# Interface mutations in a minibinder against an Ead/Ea22-like protein

Target, an Ead/Ea22-like family protein from a viral metagenome: MEDEMKHTGYTKGEWIADNHHIGDGWRVFVRHNADIDQHDAICDLETWQTEEETEANARLIADAPQLAEENERLRTVNAELIHACELALKALSVEYGDGKGTVDATKALHAFGNLKAALARGEGRE

Starting minibinder, 65 residues: GVTRRQLEMVEEAMEKLARYIRSLEEKMAAGEDTPETREQYAFAAERRDLLARLYRLLKRMYEAQ

Computed backbone of the complex, before any changes:
Amino acid sequence: MEDEMKHTGYTKGEWIADNHHIGDGWRVFVRHNADIDQHDAICDLETWQTEEETEANARLIADAPQLAEENERLRTVNAELIHACELALKALSVEYGDGKGTVDATKALHAFGNLKAALARGEGRE
Amino acid sequence: GVTRRQLEMVEEAMEKLARYIRSLEEKMAAGEDTPETREQYAFAAERRDLLARLYRLLKRMYEAQ
């Protein structure tokens, strides 16, 4: 298994946290069509903690799809960075080592080019 | 995650590259200041800078674990 914490299969669309107007607690749902009030329910949160905690929990739950997507993006960037690092270190070890083989200059340029690109992504690009 | 072994590998690579750069500097000081030597130095310097950036990022990741 490549990654144990990948989240897939959850309900698509924007998850919305909303206060139950009357009664108790908060809800999280997905609005498919506002014109006809079509929704998919995700969960209902009763006030077992303070109202403030219940609101915070609902808002965090509503952020789950975005957090899952950002987590996957970061995992991908990390994997690319590690791979580029390994290729660059291998090319460097042969090129500047005391071994008898010679590094293909084109392969070394590609390895460090890939490293440069991966570093840019890992250092926070939008 | 990032391991101590990976950090040590990058440190070793940076040391090897530093020795190579020093050898190029010695060649240029000895009169071998040619376009080819200057190009080799430029490539090596860029790689040194990339490895330094890589090391800083990996170290931050390691310390955050």

The site was a largely hydrophobic, helical surface that included target Leu81, Cys85, Leu89, Leu92, Phe112, Leu115 and Leu119. The binder's first helix lay against target Leu89, Leu92 and Tyr96. Its second helix supplied most of the packing, along with salt bridges to target Glu95 and Glu123.

All structures and changes in binding were computed, with none measured experimentally. Each round mutated the working design, meaning the best binder up to that point.

## Round 1: alanine 44 to phenylalanine, leucine 57 to tyrosine

Both mutations put aromatic rings on the second helix, where Ala44 had grazed target Tyr96 and Leu57 had rested against target Leu81 and Gly122. Predicted binding was greatly reduced, and the pair was discarded. No reliable model of the complex emerged. Either ring may have crowded the interface, but their effects could not be separated.

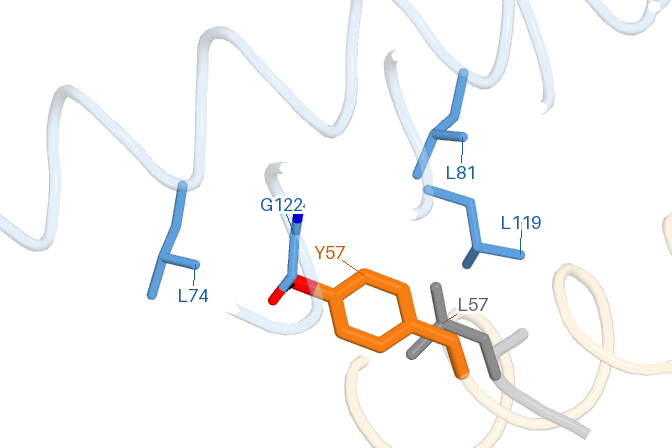
Leucine 57 to tyrosine, with the old side chain gray, the new one orange, and target Leu74, Leu81, Leu119 and Gly122 blue. Dashes in these pictures mark polar contacts in a single prediction; a bond that most other predictions lack is treated as absent in the text.

## Round 2: arginine 47 to tyrosine

Arg47, on the second helix, had formed a salt bridge with target Glu95, hydrogen-bonded to Tyr96 and packed against Phe112. The tyrosine variant came out behind in the prediction and was dropped. Its placement was uncertain, but a neutral ring cannot form a salt bridge, which this arrangement of the binder probably needed.

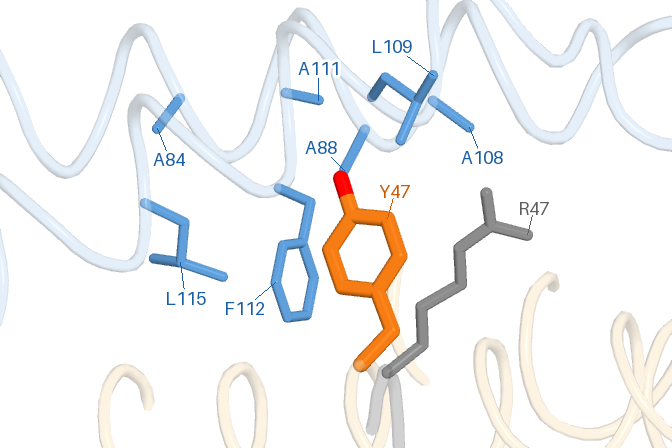
Arginine 47 to tyrosine, near target Ala88, Ala108 and Phe112.

## Round 3: glutamine 6 to aspartate, alanine 13 to leucine, tyrosine 20 to arginine, isoleucine 21 to methionine

Along the first helix, Gln6 had brushed target Ile82, and Ala13 target Leu89 and Leu92. Tyr20 had leaned on target Tyr96, while Ile21 had no lasting contact. The set was predicted to diminish binding sharply and was rejected. With no dependable structure, crowding at position 13 and lost aromatic packing at position 20 remained only possibilities.

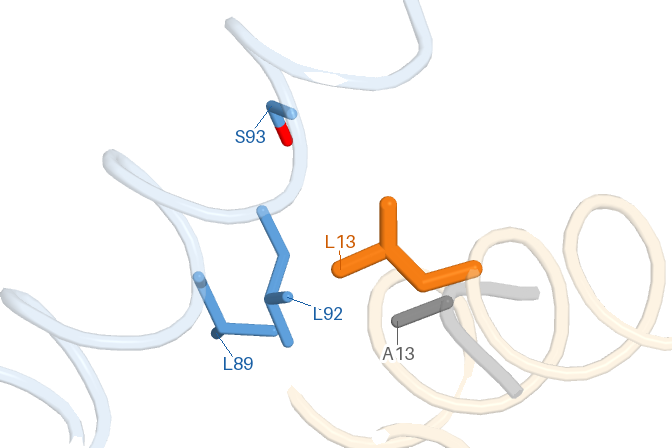
Alanine 13 to leucine, beside target Leu89, Leu92 and Ser93.

## Round 4: tyrosine 20 to asparagine, arginine 47 to tryptophan

Binder Tyr20 and Arg47 had both engaged target Tyr96, with the arginine also reaching Glu95 and Phe112. Predicted binding was reduced, so the starting design stayed. The new contacts were unresolved, although tryptophan's broad ring may have been poor compensation for the lost charge pair and tyrosine packing.

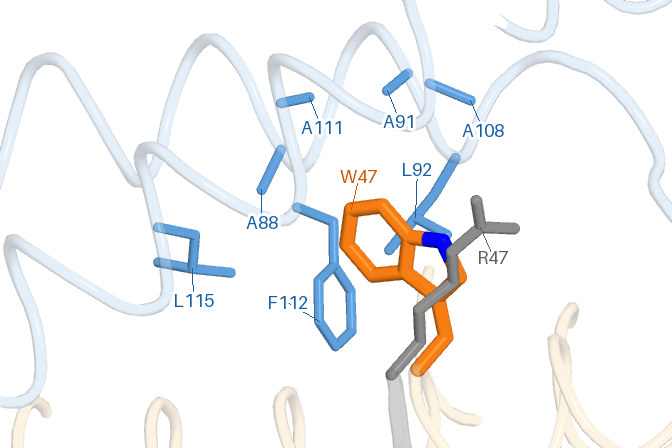
Arginine 47 to tryptophan, among target Ala88, Leu92 and Phe112.

## Round 5: phenylalanine 43 to leucine, glutamate 46 to tyrosine, arginines 47 and 53 to lysine

On the second helix, Phe43 had lacked a steady partner and Glu46 had skimmed target Lys116. Arg47 and Arg53 had paired with target Glu95 and Glu123 and packed against Phe112 and Leu119. The variant came out far behind in the prediction and was set aside. It could not be placed reliably. Lysine keeps the charge, but its shorter reach and more limited hydrogen bonding may have contributed.

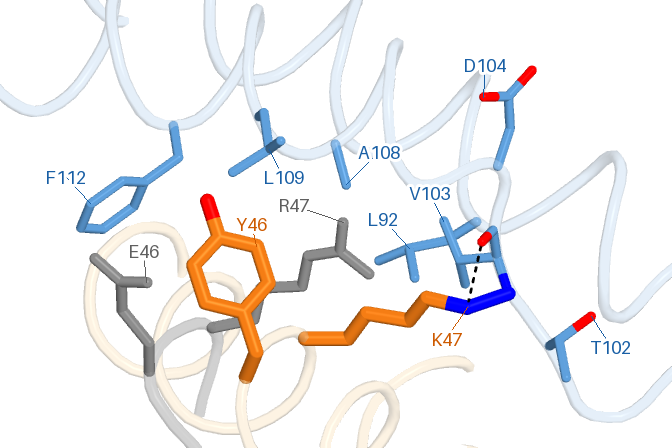
Arginine 47 to lysine and glutamate 46 to tyrosine, near target Ala108, Leu109 and Phe112.

## Round 6: valine 10 to threonine, alanine 13 to histidine, alanine 44 to glutamine, leucine 54 to phenylalanine

Binder Val10, Ala13 and Ala44 had touched the target only lightly, whereas Leu54 had sat among target Leu81, Cys85, Leu115 and Leu119. Predicted binding fell steeply, and none of the mutations was kept. No clear binding mode was found. A ring at position 54 may have been too bulky, or the added polar groups ill suited to a nonpolar surface.

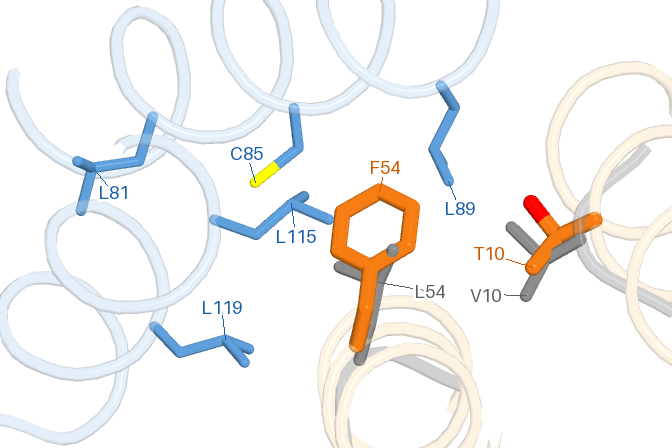
Leucine 54 to phenylalanine and valine 10 to threonine, with target Leu81, Cys85, Leu89 and Leu115.

## Round 7: lysine 16 to arginine, alanine 44 to leucine, leucine 50 to alanine, leucine 51 to phenylalanine

Binder Lys16 and Ala44 had just reached target Ser93 and Tyr96, respectively. Leu50 had spanned target Phe112, Lys116 and Leu119, and Leu51 had met target Leu92. These mutations were predicted to diminish binding greatly and were abandoned. The bound geometry was uncertain, but shortening Leu50 plausibly removed central hydrophobic packing.

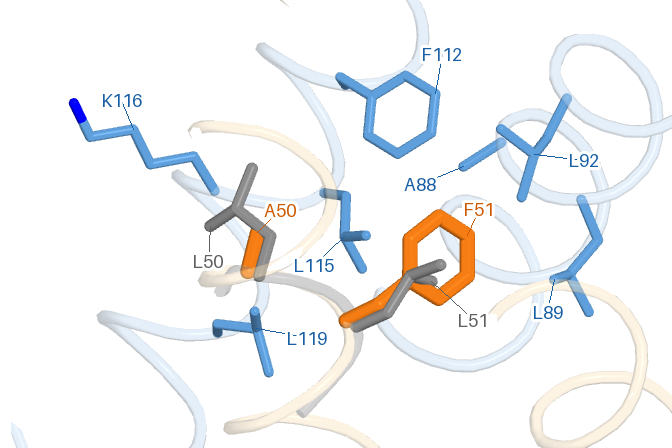
Leucine 51 to phenylalanine and leucine 50 to alanine, overlaid on the earlier design's pose beside target Leu92, Phe112, Lys116 and Leu119.

## Round 8: methionine 9 to alanine

Met9, on the first helix, had packed against target Leu89. Shortening it improved predicted binding, and the variant became the working design. Ala9 only grazed that leucine, but binder Leu51 gained contact with target Phe112, and binder Arg60 formed a salt bridge with target Glu126. Removing a long, flexible side chain may have let the second helix settle more favorably.

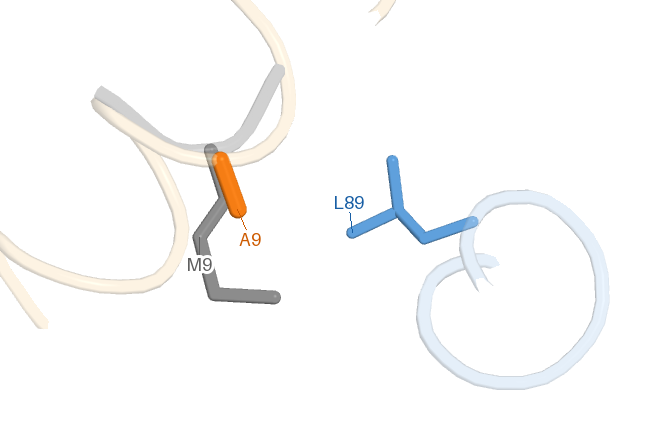
Methionine 9 to alanine, opposite target Leu89.

## Round 9: arginine 47 to tyrosine

In the Ala9 design, binder Arg47 still contacted target Glu95, Tyr96 and Phe112. The tyrosine variant came out far behind in the prediction, and arginine was retained. No trustworthy complex was obtained, but the result again suggested that this arrangement relied on the arginine's polar contacts.

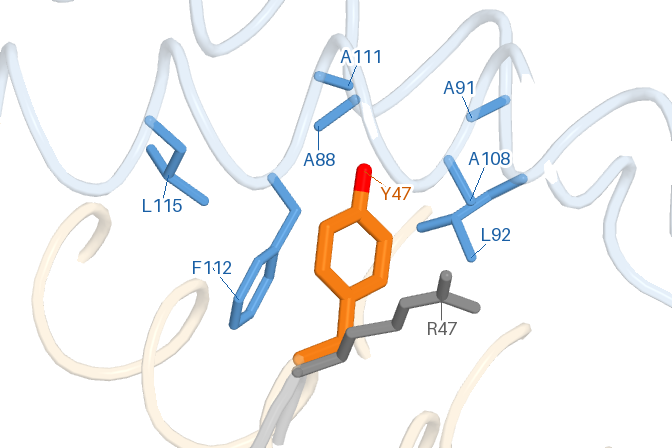
Arginine 47 to tyrosine, with target Ala88, Leu92, Ala108 and Phe112.

## Round 10: valine 10 to proline, leucine 54 to alanine

In the working design, Val10 had rested on target Leu89, and Leu54 on target Cys85, Leu115 and Leu119. The pair was predicted to boost binding and was carried forward.

Pro10 now met target Cys85, Ala54 touched target Leu115, and the binder shifted. Its Val2, Gln6 and Ala9 gained contacts with target Asn78, Ile82 and Glu86, respectively. Its Leu17 and Tyr20 left target Tyr96, and Arg47 lost the salt bridge to target Glu95. Although proline usually strains a helix and alanine offers little surface, together they may have allowed a closer fit around target Cys85.

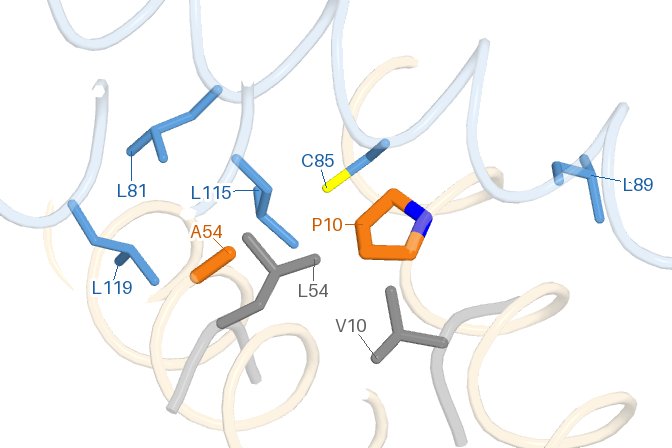
Leucine 54 to alanine and valine 10 to proline, around target Cys85, Leu89, Leu115 and Leu119.

## Round 11: threonine 37 to valine, methionine 61 to arginine

Toward opposite ends of the second helix, Thr37 had made no regular target contact and Met61 had touched target Leu74. Predicted binding was essentially unchanged, so neither mutation was adopted. Val37 stayed clear of the interface, while Arg61 lay against target Asn78. This peripheral position apparently accommodated either long side chain.

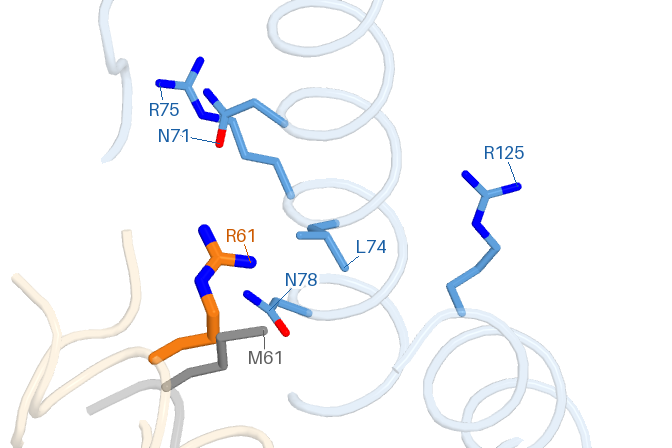
Methionine 61 to arginine, near target Leu74 and Asn78.

## Round 12: glutamine 6 to aspartate, tyrosine 20 to arginine, arginine 47 to tyrosine, leucine 57 to phenylalanine

Binder Gln6, Tyr20, Arg47 and Leu57 had packed against target Ile82, Val103, Phe112 and Leu81, respectively. The combination came out ahead in the prediction, and all four mutations entered the working design.

Tyr47 nestled against target Ala88, Ala108 and Phe112 and hydrogen-bonded to the Ala108 backbone. Phe57 covered target Val77, Leu81 and Gly122. Asp6 still touched target Ile82 but sat near the like-charged Glu86, and Arg20 had no steady partner. Binder Ala9, Lys16 and Phe43 gained packing on target Leu89, Ser93 and Leu109, while binder Leu51 and Ala54 lost theirs on target Phe112 and Leu115.

Tyrosine may have suited position 47 now because the earlier shift had already broken the salt bridge, leaving less to lose. Both new rings offered plausible gains, but no mutation could be credited individually.

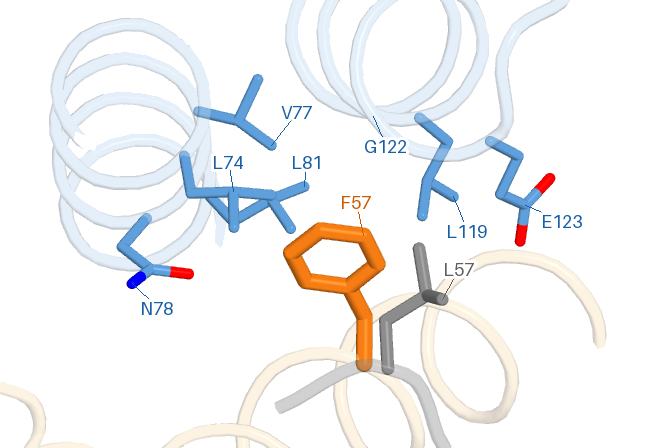
Leucine 57 to phenylalanine, facing target Val77, Leu81 and Gly122.

## Round 13: phenylalanine 57 to asparagine

This mutation replaced the ring covering target Val77, Leu81 and Gly122 with a small amide. Predicted binding was reduced, and phenylalanine stayed. Asn57 made only glancing contact with target Leu81, Leu119 and Glu123, and binder Met61 lost its contact with target Asn78. The patch appeared to need a larger, nonpolar partner.

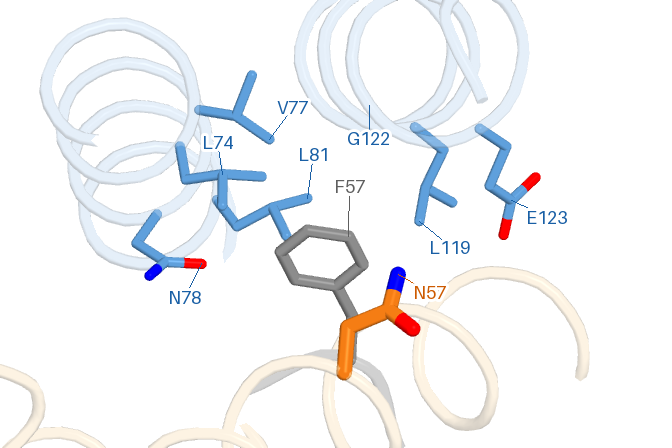
Phenylalanine 57 to asparagine, with target Val77, Leu81, Leu119 and Glu123.

## Round 14: leucine 58 to tyrosine

Leu58, late in the second helix, had fitted against target Asn78, Leu81 and Ile82. Tyrosine was predicted to diminish binding severely and was rejected. The complex could not be modelled with confidence, but the long, rigid side chain probably exceeded the available space.

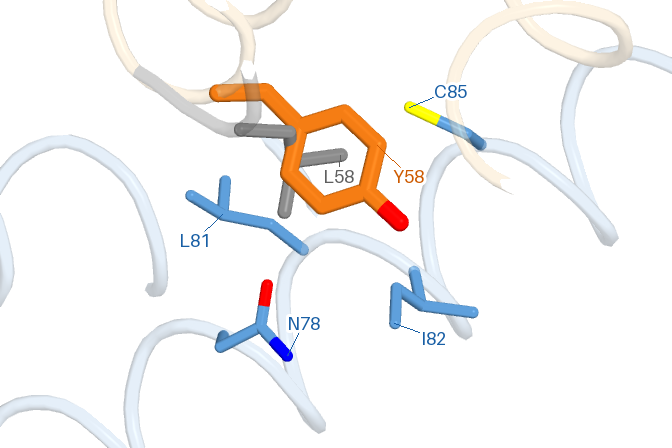
Leucine 58 to tyrosine, beside target Asn78, Leu81, Ile82 and Cys85.

## Round 15: alanine 13 to tyrosine, glutamate 46 to leucine, tyrosine 47 to isoleucine, methionine 61 to phenylalanine

Binder Ala13, Glu46 and Met61 had contacted target Leu89, Phe112 and Asn78, respectively, while Tyr47 had engaged target Ala88, Ala108 and Phe112. The variant fell far behind in the prediction and was dropped. Its contacts were undetermined. Isoleucine could not supply tyrosine's hydrogen bond, though added bulk at position 13 or 61 may also have mattered.

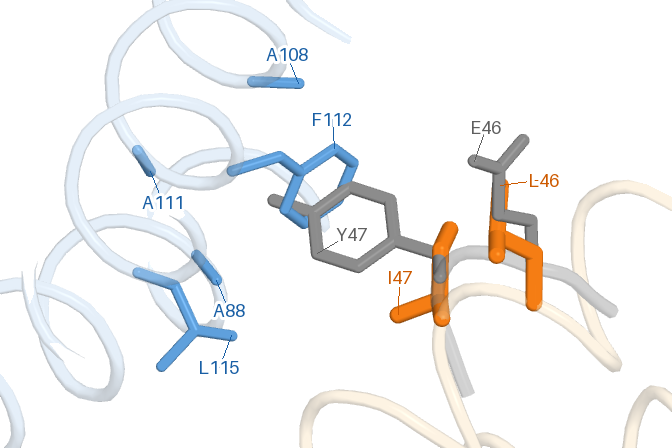
Tyrosine 47 to isoleucine and glutamate 46 to leucine, near target Ala88, Ala108 and Phe112.

## Round 16: phenylalanine 43 to leucine, leucine 58 to lysine

Binder Phe43 had lain against target Leu109 and Phe112, and Leu58 against target Asn78, Leu81 and Ile82. Predicted binding was much reduced, leaving the working design as it was. No convincing complex formed in the model. Placing a charge among hydrophobic residues was a likely cost, possibly compounded by losing the ring at position 43.

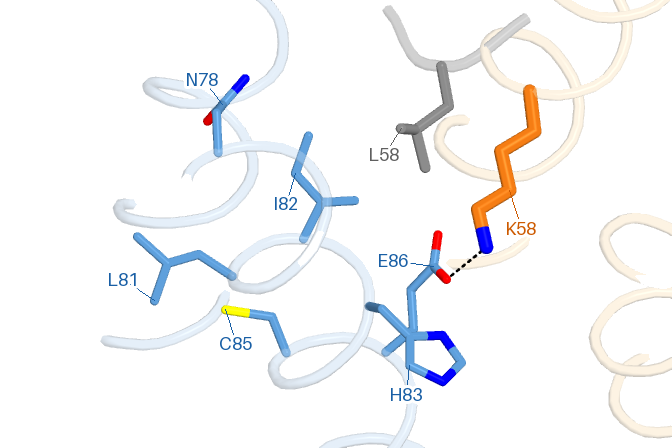
Leucine 58 to lysine, with target Asn78, Leu81 and Ile82.

## Round 17: lysine 16 to tyrosine, glutamine 65 to arginine

Lys16, on the first helix, had stretched across target Leu89, Leu92 and Ser93, while the binder's terminal Gln65 had no stable contact. Predicted binding stayed about the same, and the pair was not taken up. Tyr16 touched target Leu92 and Ser93, and Arg65 remained free. The ring seemingly did much the same job as lysine's hydrocarbon stem.

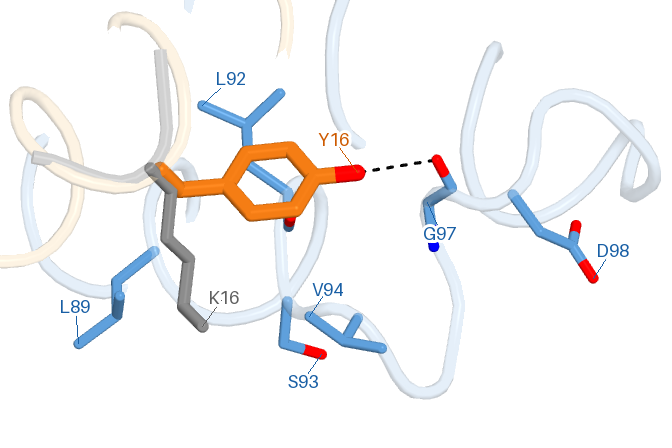
Lysine 16 to tyrosine, alongside target Leu89, Leu92 and Ser93.

## Round 18: leucine 58 to phenylalanine

This mutation placed a nonpolar ring where Leu58 had met target Asn78, Leu81 and Ile82. The variant came out far behind in the prediction, and leucine was kept. Its placement was unreliable, but the similar result with tyrosine pointed to ring size or shape as the likely problem, with or without a hydroxyl.

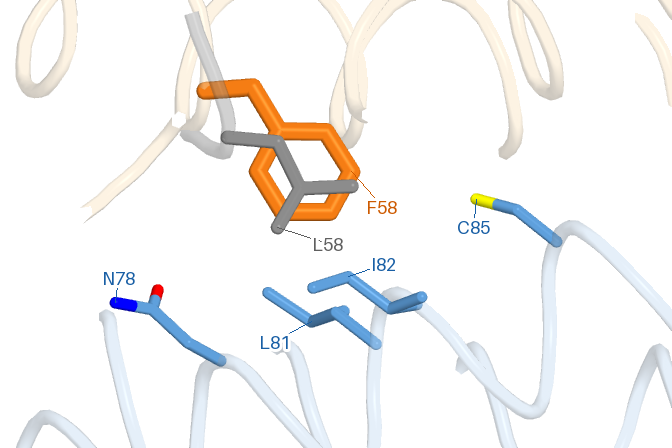
Leucine 58 to phenylalanine, against target Asn78, Leu81, Ile82 and Cys85.

## The final design

The best design overall was the one from round 12: GVTRRDLEAPEEAMEKLARRIRSLEEKMAAGEDTPETREQYAFAAEYRDLLARAYRFLKRMYEAQ

It differed from the start at Asp6, Ala9, Pro10, Arg20, Tyr47, Ala54 and Phe57. Its predicted binding was greatly improved, and its interface was modelled with confidence.

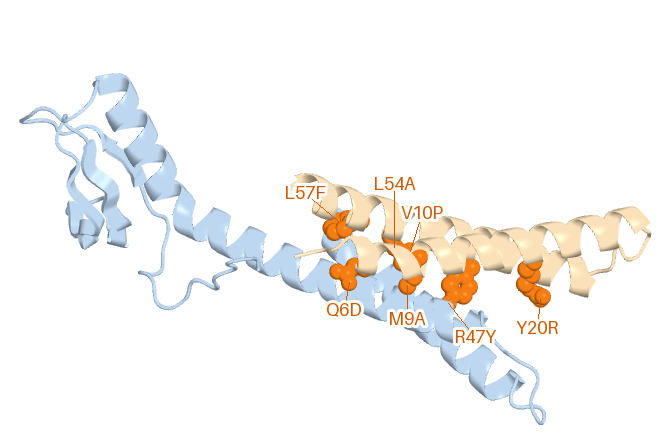
The final complex, with the target pale blue, the binder pale orange and the side chains that differ from the start as orange spheres.

## What the target wants from a binder

The predictions favored a hydrophobic face along the binder's second helix. Phe43, Tyr47 and Leu50 surrounded target Phe112, while Phe57 and Leu58 covered the region around target Leu81. Binder Arg53 added a flanking salt bridge to target Glu123. Position 57 did better with a large nonpolar side chain than a small polar one, whereas position 58 favored leucine.

Compact residues were preferred near target Cys85 and Leu89: alanine at binder position 9, and proline at 10 in combination with alanine at 54. Position 47 depended on context. Arginine was favored while it reached target Glu95, and tyrosine was accepted, alongside other mutations, only after the binder had shifted. Positions 16, 37, 61 and 65 tolerated substitution without a predicted gain.

The predictions argued most clearly against aromatic rings at position 58, asparagine at 57 and replacing Arg47 while its salt bridge was intact. Lysine at 58, larger residues at 13 and 44, and alanine at 50 also looked best avoided, although these were tested only in combinations.